Student: The target is a phage protein from Coprobacillaceae, possibly a single domain of it. Its site combines helices with neighbouring strands and loops.

The target sequence is: MELTINNQVYEFKAGIGFLRDANKRIQQKIEGTDRVKDVGLQYLIAGIIDGEIEDLIDTLDLMNKGCAPRLTKKQIENYIEEVEDIDKLFDEVLGFLKNANVSKRITKDLLRRVEEARKNQ

The starting minibinder, 92 residues long, is: MSERELRVARELRERLERRGGPPLKLSEEEFVEVLKVIARDLREGRDPFFDFDADDEYGVVFAVVNDRIVLKLYSREELELIEEVFGEEEEQ

Predicted starting complex, target first:
Amino acid sequence: MELTINNQVYEFKAGIGFLRDANKRIQQKIEGTDRVKDVGLQYLIAGIIDGEIEDLIDTLDLMNKGCAPRLTKKQIENYIEEVEDIDKLFDEVLGFLKNANVSKRITKDLLRRVEEARKNQ
Amino acid sequence: MSERELRVARELRERLERRGGPPLKLSEEEFVEVLKVIARDLREGRDPFFDFDADDEYGVVFAVVNDRIVLKLYSREELELIEEVFGEEEEQ
Repeated sequence: MELTINNQVYEFKAGIGFLRDANKRIQQKIEGTDRVKDVGLQYLIAGIIDGEIEDLIDTLDLMNKGCAPRLTKKQIENYIEEVEDIDKLFDEVLGFLKNANVSKRITKDLLRRVEEARKNQ
Repeated sequence: MSERELRVARELRERLERRGGPPLKLSEEEFVEVLKVIARDLREGRDPFFDFDADDEYGVVFAVVNDRIVLKLYSREELELIEEVFGEEEEQ
């Protein structure tokens, strides 16, 4: 996936590095142990589906982290504040996650569950 | 909502918040609705579990309330409690 920001093309990848970094962003304690569970990828994808801006920022940051040139979080924030169609940006990121090997099963499963839940409401 | 439902919902919310992860940005009534959705799915044989750990004691559980996805890590015991307390149908 590519975006043009201030006349510069930036790349975004959803590879193994993205998977690891995303999962480690949210760690939840398992009671009675010193263990934590790395659940961040599921939460980021849910946030993208829900249109959460903070999750969009974090997802773009993590997907660009292994790419050159590198964006700062501040540059991503500024881009999001100025982008013409934020809903289209969410849709592009969601579509990318839906087709990436590391995220497509989780993304498709969440989308299916959301559709089912909406029909049952 | 019954007094029991409110007490149990408050206890579960406190546990979830101590466990970490994104904060619940839900009213108490909205959170009770989340628990009822989970309980209904459990009783109807729909799988609300998104992921379980290797020892099957904790899993990420899915619910949608007000068109928003709620994912939180629950224990097996908490899911049993949720089904018990929030799985009763209102008698007509």

Tutor: All structures and binding outcomes here are computed, not measured. Mutations are always in the binder, and each mutant is built on and compared with the best design so far, the reference.

Student: F50 packs against target D109, L110 and R113, V60 against target V39, and R68 pairs with target E52. Is F50A/V60I/R68A a gain, a loss or neutral?

Tutor: A predicted loss. I60 adds target Q42, but A50 only grazes target R113, A68 has no salt bridge, and binder F49 loses its backbone hydrogen bond. Trimming two large side chains probably removes too much contact.

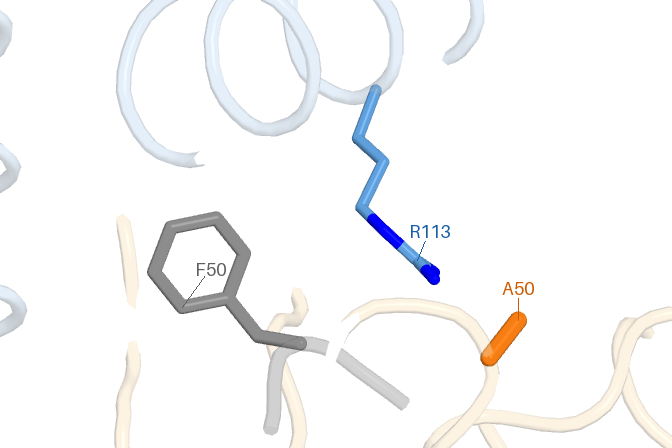
F50A near target R113, with the old binder laid onto the new pose (old side chain gray, new orange, target residues blue). Dashes in these pictures mark polar contacts in a single prediction; some don't hold up in repeat predictions, and the text doesn't count them.

Student: E5 has no steady contact. On the strands, F62 meets target L110, R113 and V114, and L71 meets target Q42, Y43 and A46. What does E5R/F62Y/L71V do to the complex's strength?

Tutor: Nothing notable is predicted. Y62 meets target Q42 and L110, while V71 packs against target Y43 and makes a backbone hydrogen bond to it. New contacts may offset those lost.

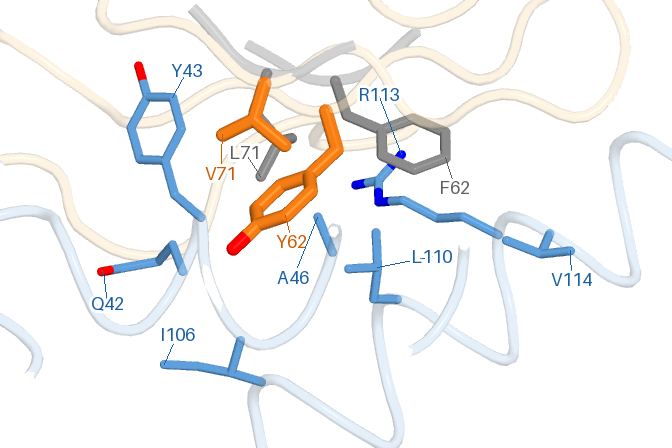
F62Y and L71V among target Q42, Y43, L110 and R113.

Student: F62A/D67Q/R68D changes that same phenylalanine and the salt-bridge partners of target R118 and E52. Does it bind more strongly than the reference?

Tutor: No, predicted binding is about equal. Both bridges and most packing at 62 go, but binder F52 gains target R105 and binder I69 gains target L110, perhaps compensating.

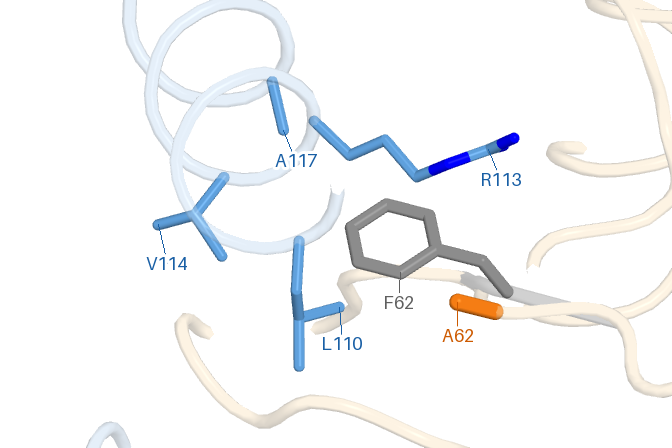
F62A beside target L110, R113 and V114.

Student: D47 makes a backbone hydrogen bond to target R113, Y58 rests on target I30, and L71 on target Q42, Y43 and A46. Is D47S/Y58F/L71N beneficial?

Tutor: No, it is predicted to be detrimental. S47 and F58 keep those contacts, but N71 retains only target Y43, and binder F49 and F50 each lose a contact. Since valine is tolerated at 71, asparagine's polarity may be the trouble.

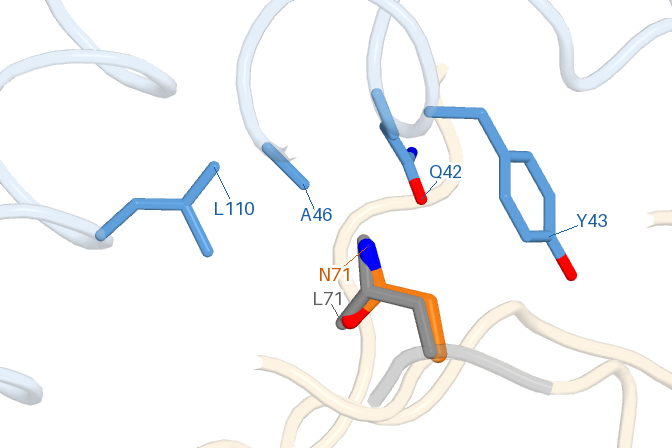
L71N beside target Q42, Y43 and A46.

Student: In the loop, F50 lies against target D109, L110 and R113, and D55 pairs with target R35. Any benefit from F50L/D55E?

Tutor: Yes, a predicted benefit, and this becomes the reference. L50 keeps target L110 and R113, while E55 keeps the bridge and, like binder D56, now packs against target R35. Leucine may fit better and glutamate reach further, though their effects aren't separated.

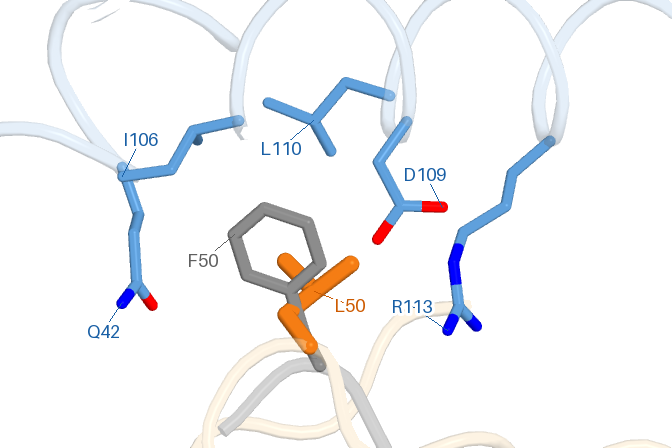
F50L beside target D109, L110 and R113.

Student: R19 bonds backbone to backbone with target K29, V64 touches target A117, and I69 sits among target A46, I49, D50 and V114. How would you label R19W/V64S/I69A?

Tutor: A large predicted loss. The binder can't be placed reliably, so its contacts are unknown. Shrinking I69 could empty a largely hydrophobic pocket, but the other mutations may matter too.

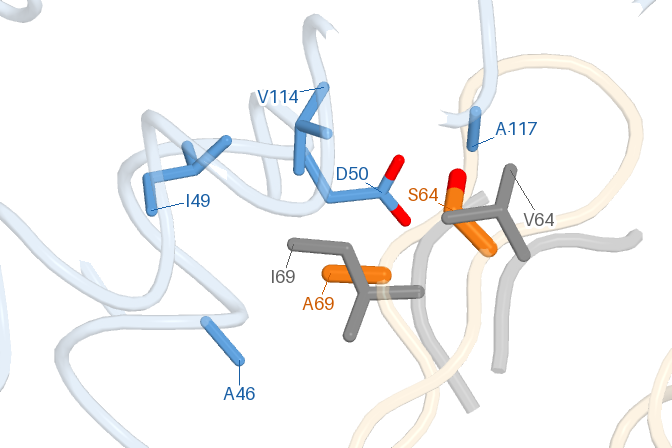
I69A and V64S with target A46, I49, V114 and A117.

Student: R15 has no steady contact, P48 grazes target R113, and K72 grazes target Y43. How does R15K/P48E/K72L affect the complex?

Tutor: It is predicted to weaken it greatly. The new side chains hardly engage, yet binder L50 loses target R113 and binder E55 loses target R35. Possibly the rigid proline holds their loop in shape.

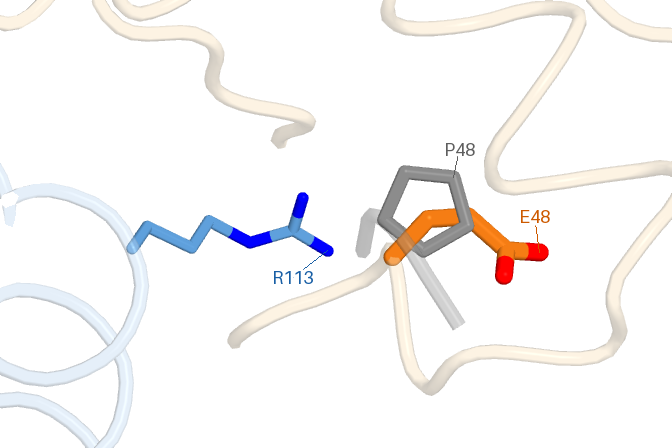
P48E near target R113, with the old binder laid onto the new pose.

Student: P22 touches target I26 and Y43, D51 hydrogen-bonds to target Q42, and L73 touches target Q28 and K37. Does P22M/D51H/L73I give stronger binding?

Tutor: No, predicted binding weakens sharply. M22 and I73 keep the same partners, while H51 loses the hydrogen bond. These contacts don't explain so large a drop.

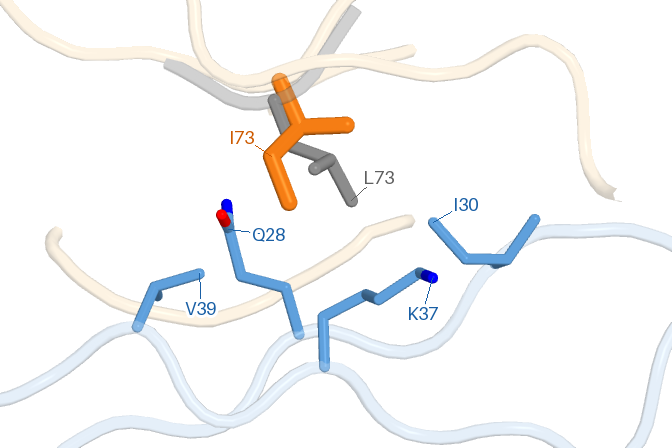
L73I beside target Q28 and K37.

Student: Helix residues E33 and E80 have no steady contact, and D51 has that bond to target Q42. Can E33R/D51N/E80K be regarded as beneficial?

Tutor: Yes, it is predicted to be, and it becomes the reference. R33 and K80 make no steady contact and N51 only brushes target Q42, but binder D53 gains a salt bridge to target R35. Less negative charge may help this acidic loop settle.

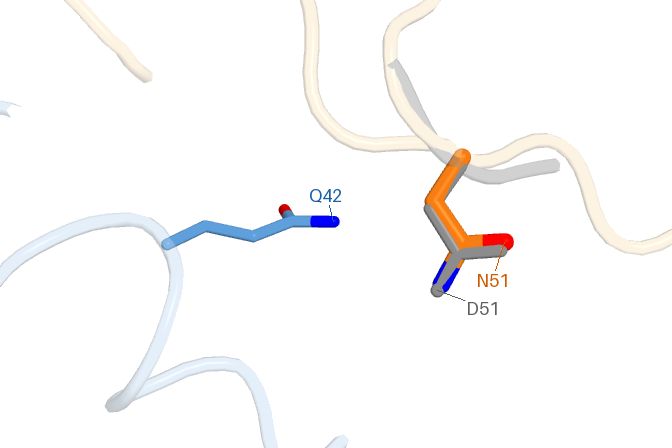
D51N beside target Q42.

Student: R19 bonds to target K29's backbone, N51 brushes target Q42, and E55 pairs with target R35. Any benefit from R19T/N51E/E55L?

Tutor: None, it's a large predicted liability. T19 keeps the backbone bond and E51 hydrogen-bonds to target Q42, but L55 has no steady contact. Losing the charge pair may contribute.

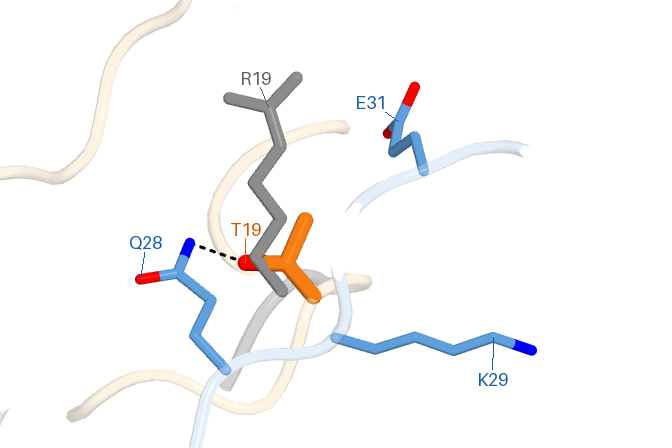
R19T beside target Q28, K29 and E31.

Student: R19N/R46H/N51V revisits two of those positions, plus R46, which grazes target N120. Gain, loss or neutral?

Tutor: A large predicted loss. N19 keeps the backbone bond and hydrogen-bonds to target E31, and V51 packs against target Q42. However, binder D53 and E55 both lose their bridges to target R35, which may outweigh those additions.

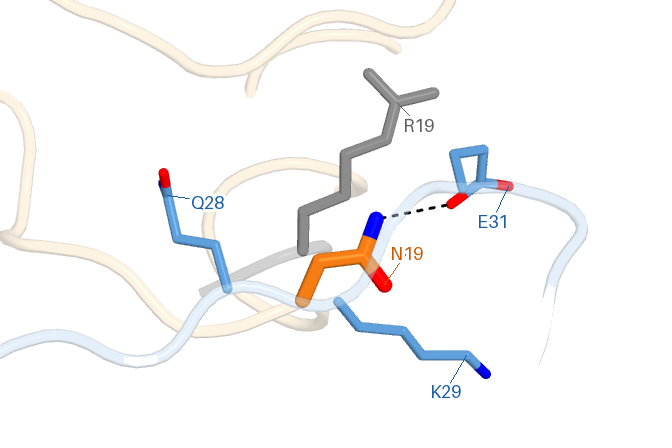
R19N beside target Q28, K29 and E31.

Student: D47 bonds to target R113, Y58 touches target I30, and F62 covers target L110, R113 and V114. What does D47Y/Y58L/F62I do to the complex?

Tutor: It weakens it greatly in the prediction. Y47 loses contact, L58 trades target I30 for a backbone bond to target K37, and I62 misses target V114. Since alanine is tolerated at 62, a disturbed loop seems likelier, as binder L50, D53 and D56 also lose contacts.

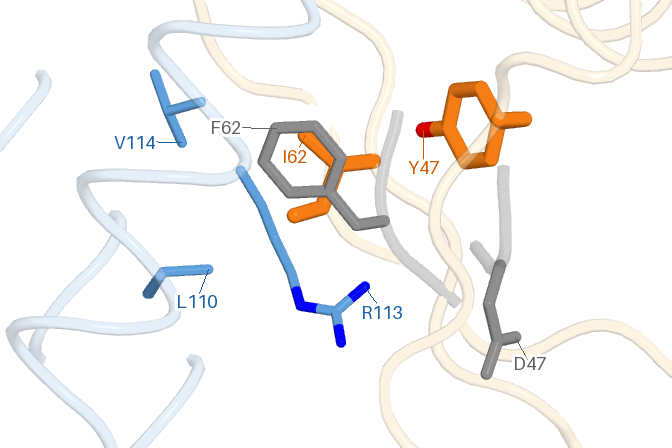
F62I and D47Y with target L110, R113 and V114.

Student: L50 now touches target Q42, L110 and R113, and N51 brushes that Q42. Does reverting both, L50F/N51D, strengthen binding?

Tutor: No, modelled binding weakens. F50 adds target D109, D51 stays marginal, and binder L71 loses target A46. The ring's bulk or the restored charge may suit this loop less well.

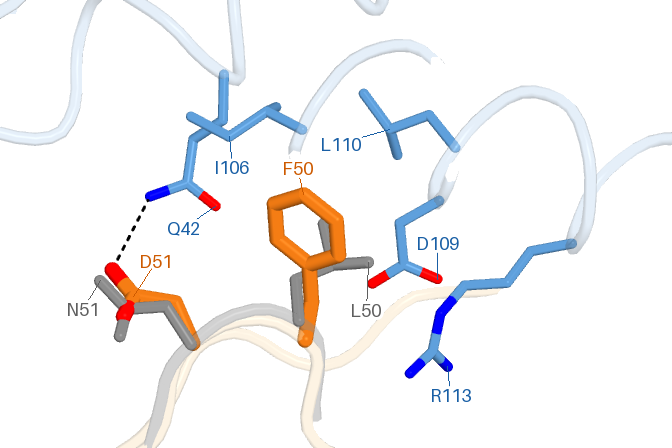
L50F and N51D beside target Q42, D109, L110 and R113.

Student: P48 grazes target R113, and R68 pairs with target E52. Is P48D/R68Y beneficial for engaging the target?

Tutor: No, it is predicted to be highly detrimental, with no reliable bound arrangement. An earlier mutant loses R68's bridge harmlessly, so suspicion falls on again replacing proline with an acid, though tyrosine could contribute.

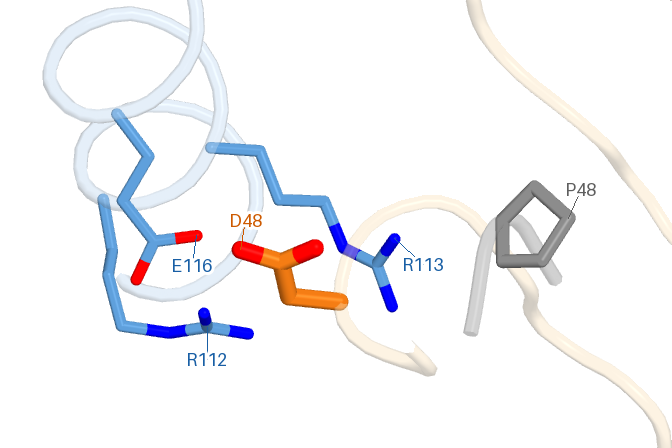
P48D near target R112, R113 and E116, with the mutant laid onto the earlier design's pose.

Student: L50 meets target Q42, L110 and R113, and L71 meets target Q42, Y43 and A46. Any benefit from L50F/L71M?

Tutor: None, a large liability is predicted. F50 adds target I106 and D109, and M71 swaps target A46 for L110. Both now press on target L110, so crowding is possible. More contacts need not mean a better fit.

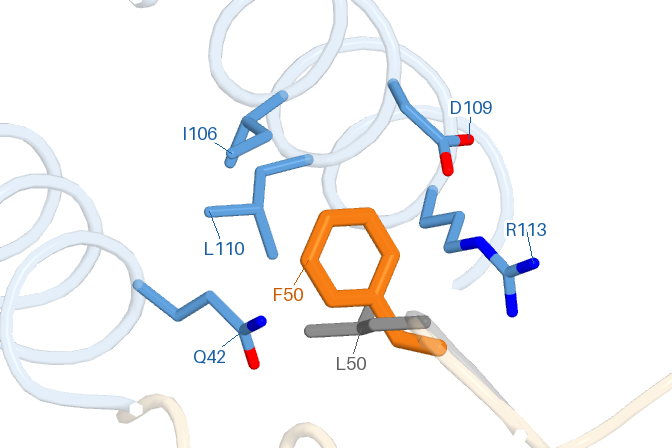
L50F beside target I106, D109, L110 and R113.

Student: E5 and K80 have no steady contact, and V60, on the first strand, touches target V39. Which label fits E5R/V60L/K80E?

Tutor: A predicted gain, making this the reference. L60 spans target V39, Q42 and Y43, and binder R68 adds a hydrogen bond to target D50's backbone. R5 and E80 make no steady contact, so leucine's longer reach is a plausible cause, though it isn't tested alone.

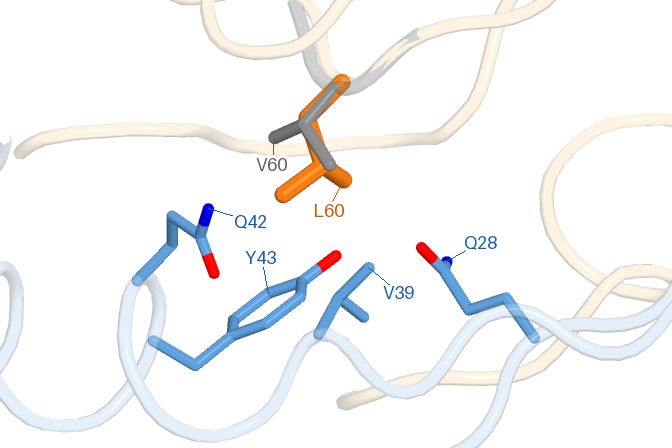
V60L beside target V39, Q42 and Y43.

Student: G21 skims target I26, Q27 and Q28. L50 and F62 share target L110 and R113, and F62 also reaches target V114. Does G21L/L50N/F62L bind more strongly?

Tutor: No, predicted binding is far weaker. L21 takes over binder G20's backbone bond to target Q28, while N50 and L62 pack only against target R113. Uncovering hydrophobic target L110 may be costly, as may losing glycine's flexibility.

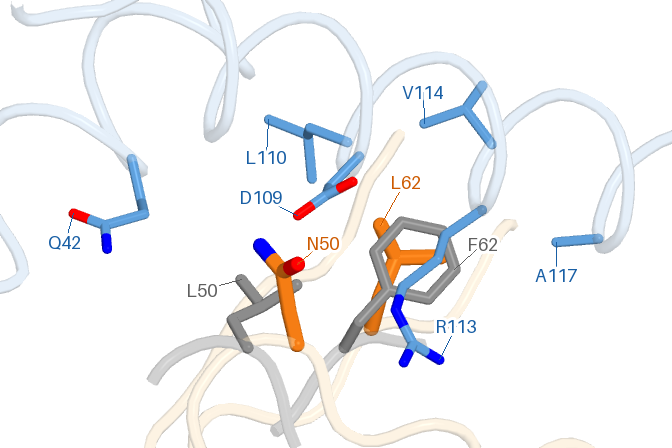
F62L and L50N beside target L110, R113 and V114.

Student: Which design is best overall?

Tutor: The one carrying E5R, E33R, F50L, D51N, D55E and V60L. It is predicted to bind far better than the start, with a confidently modelled interface.

Its sequence is: MSERRLRVARELRERLERRGGPPLKLSEEEFVRVLKVIARDLREGRDPFLNFDAEDEYGLVFAVVNDRIVLKLYSREELELIEEVFGEEEEQ

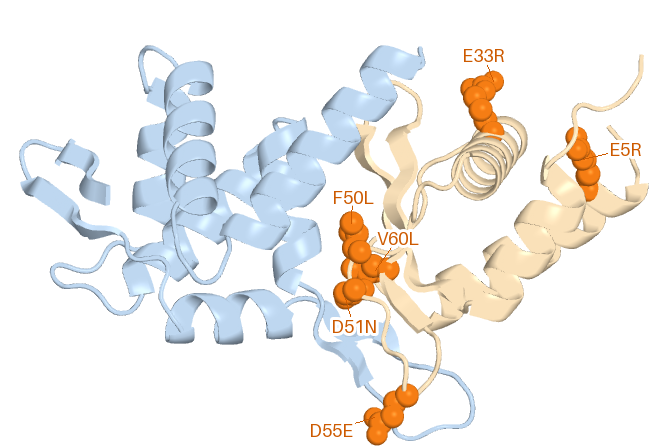
The final complex, target pale blue and binder pale orange, with side chains that differ from the start as orange spheres.

Student: What does this target want from a binder?

Tutor: The predictions favor a hydrophobic centre with charged edges, though grouped mutations leave individual roles tentative. In the centre, they favor leucine at 50 against target L110 and R113, and leucine at 60 across target V39, Q42 and Y43. Beside these, binder I69 sits among target A46, I49 and V114, and binder L71 lies on target Y43. At the edges, acidic binder residues 53, 55 and 56 meet target R35 and K37, while binder R19, G20 and residues 47 to 49 supply backbone hydrogen bonds.

Binder positions 62, 67 and 68 tolerate some change, and neutral asparagine appears to suit 51. The predictions argue against an acid replacing P48, a tiny, polar or aromatic residue at 50, asparagine or methionine at 71, and giving up the salt bridges to target R35.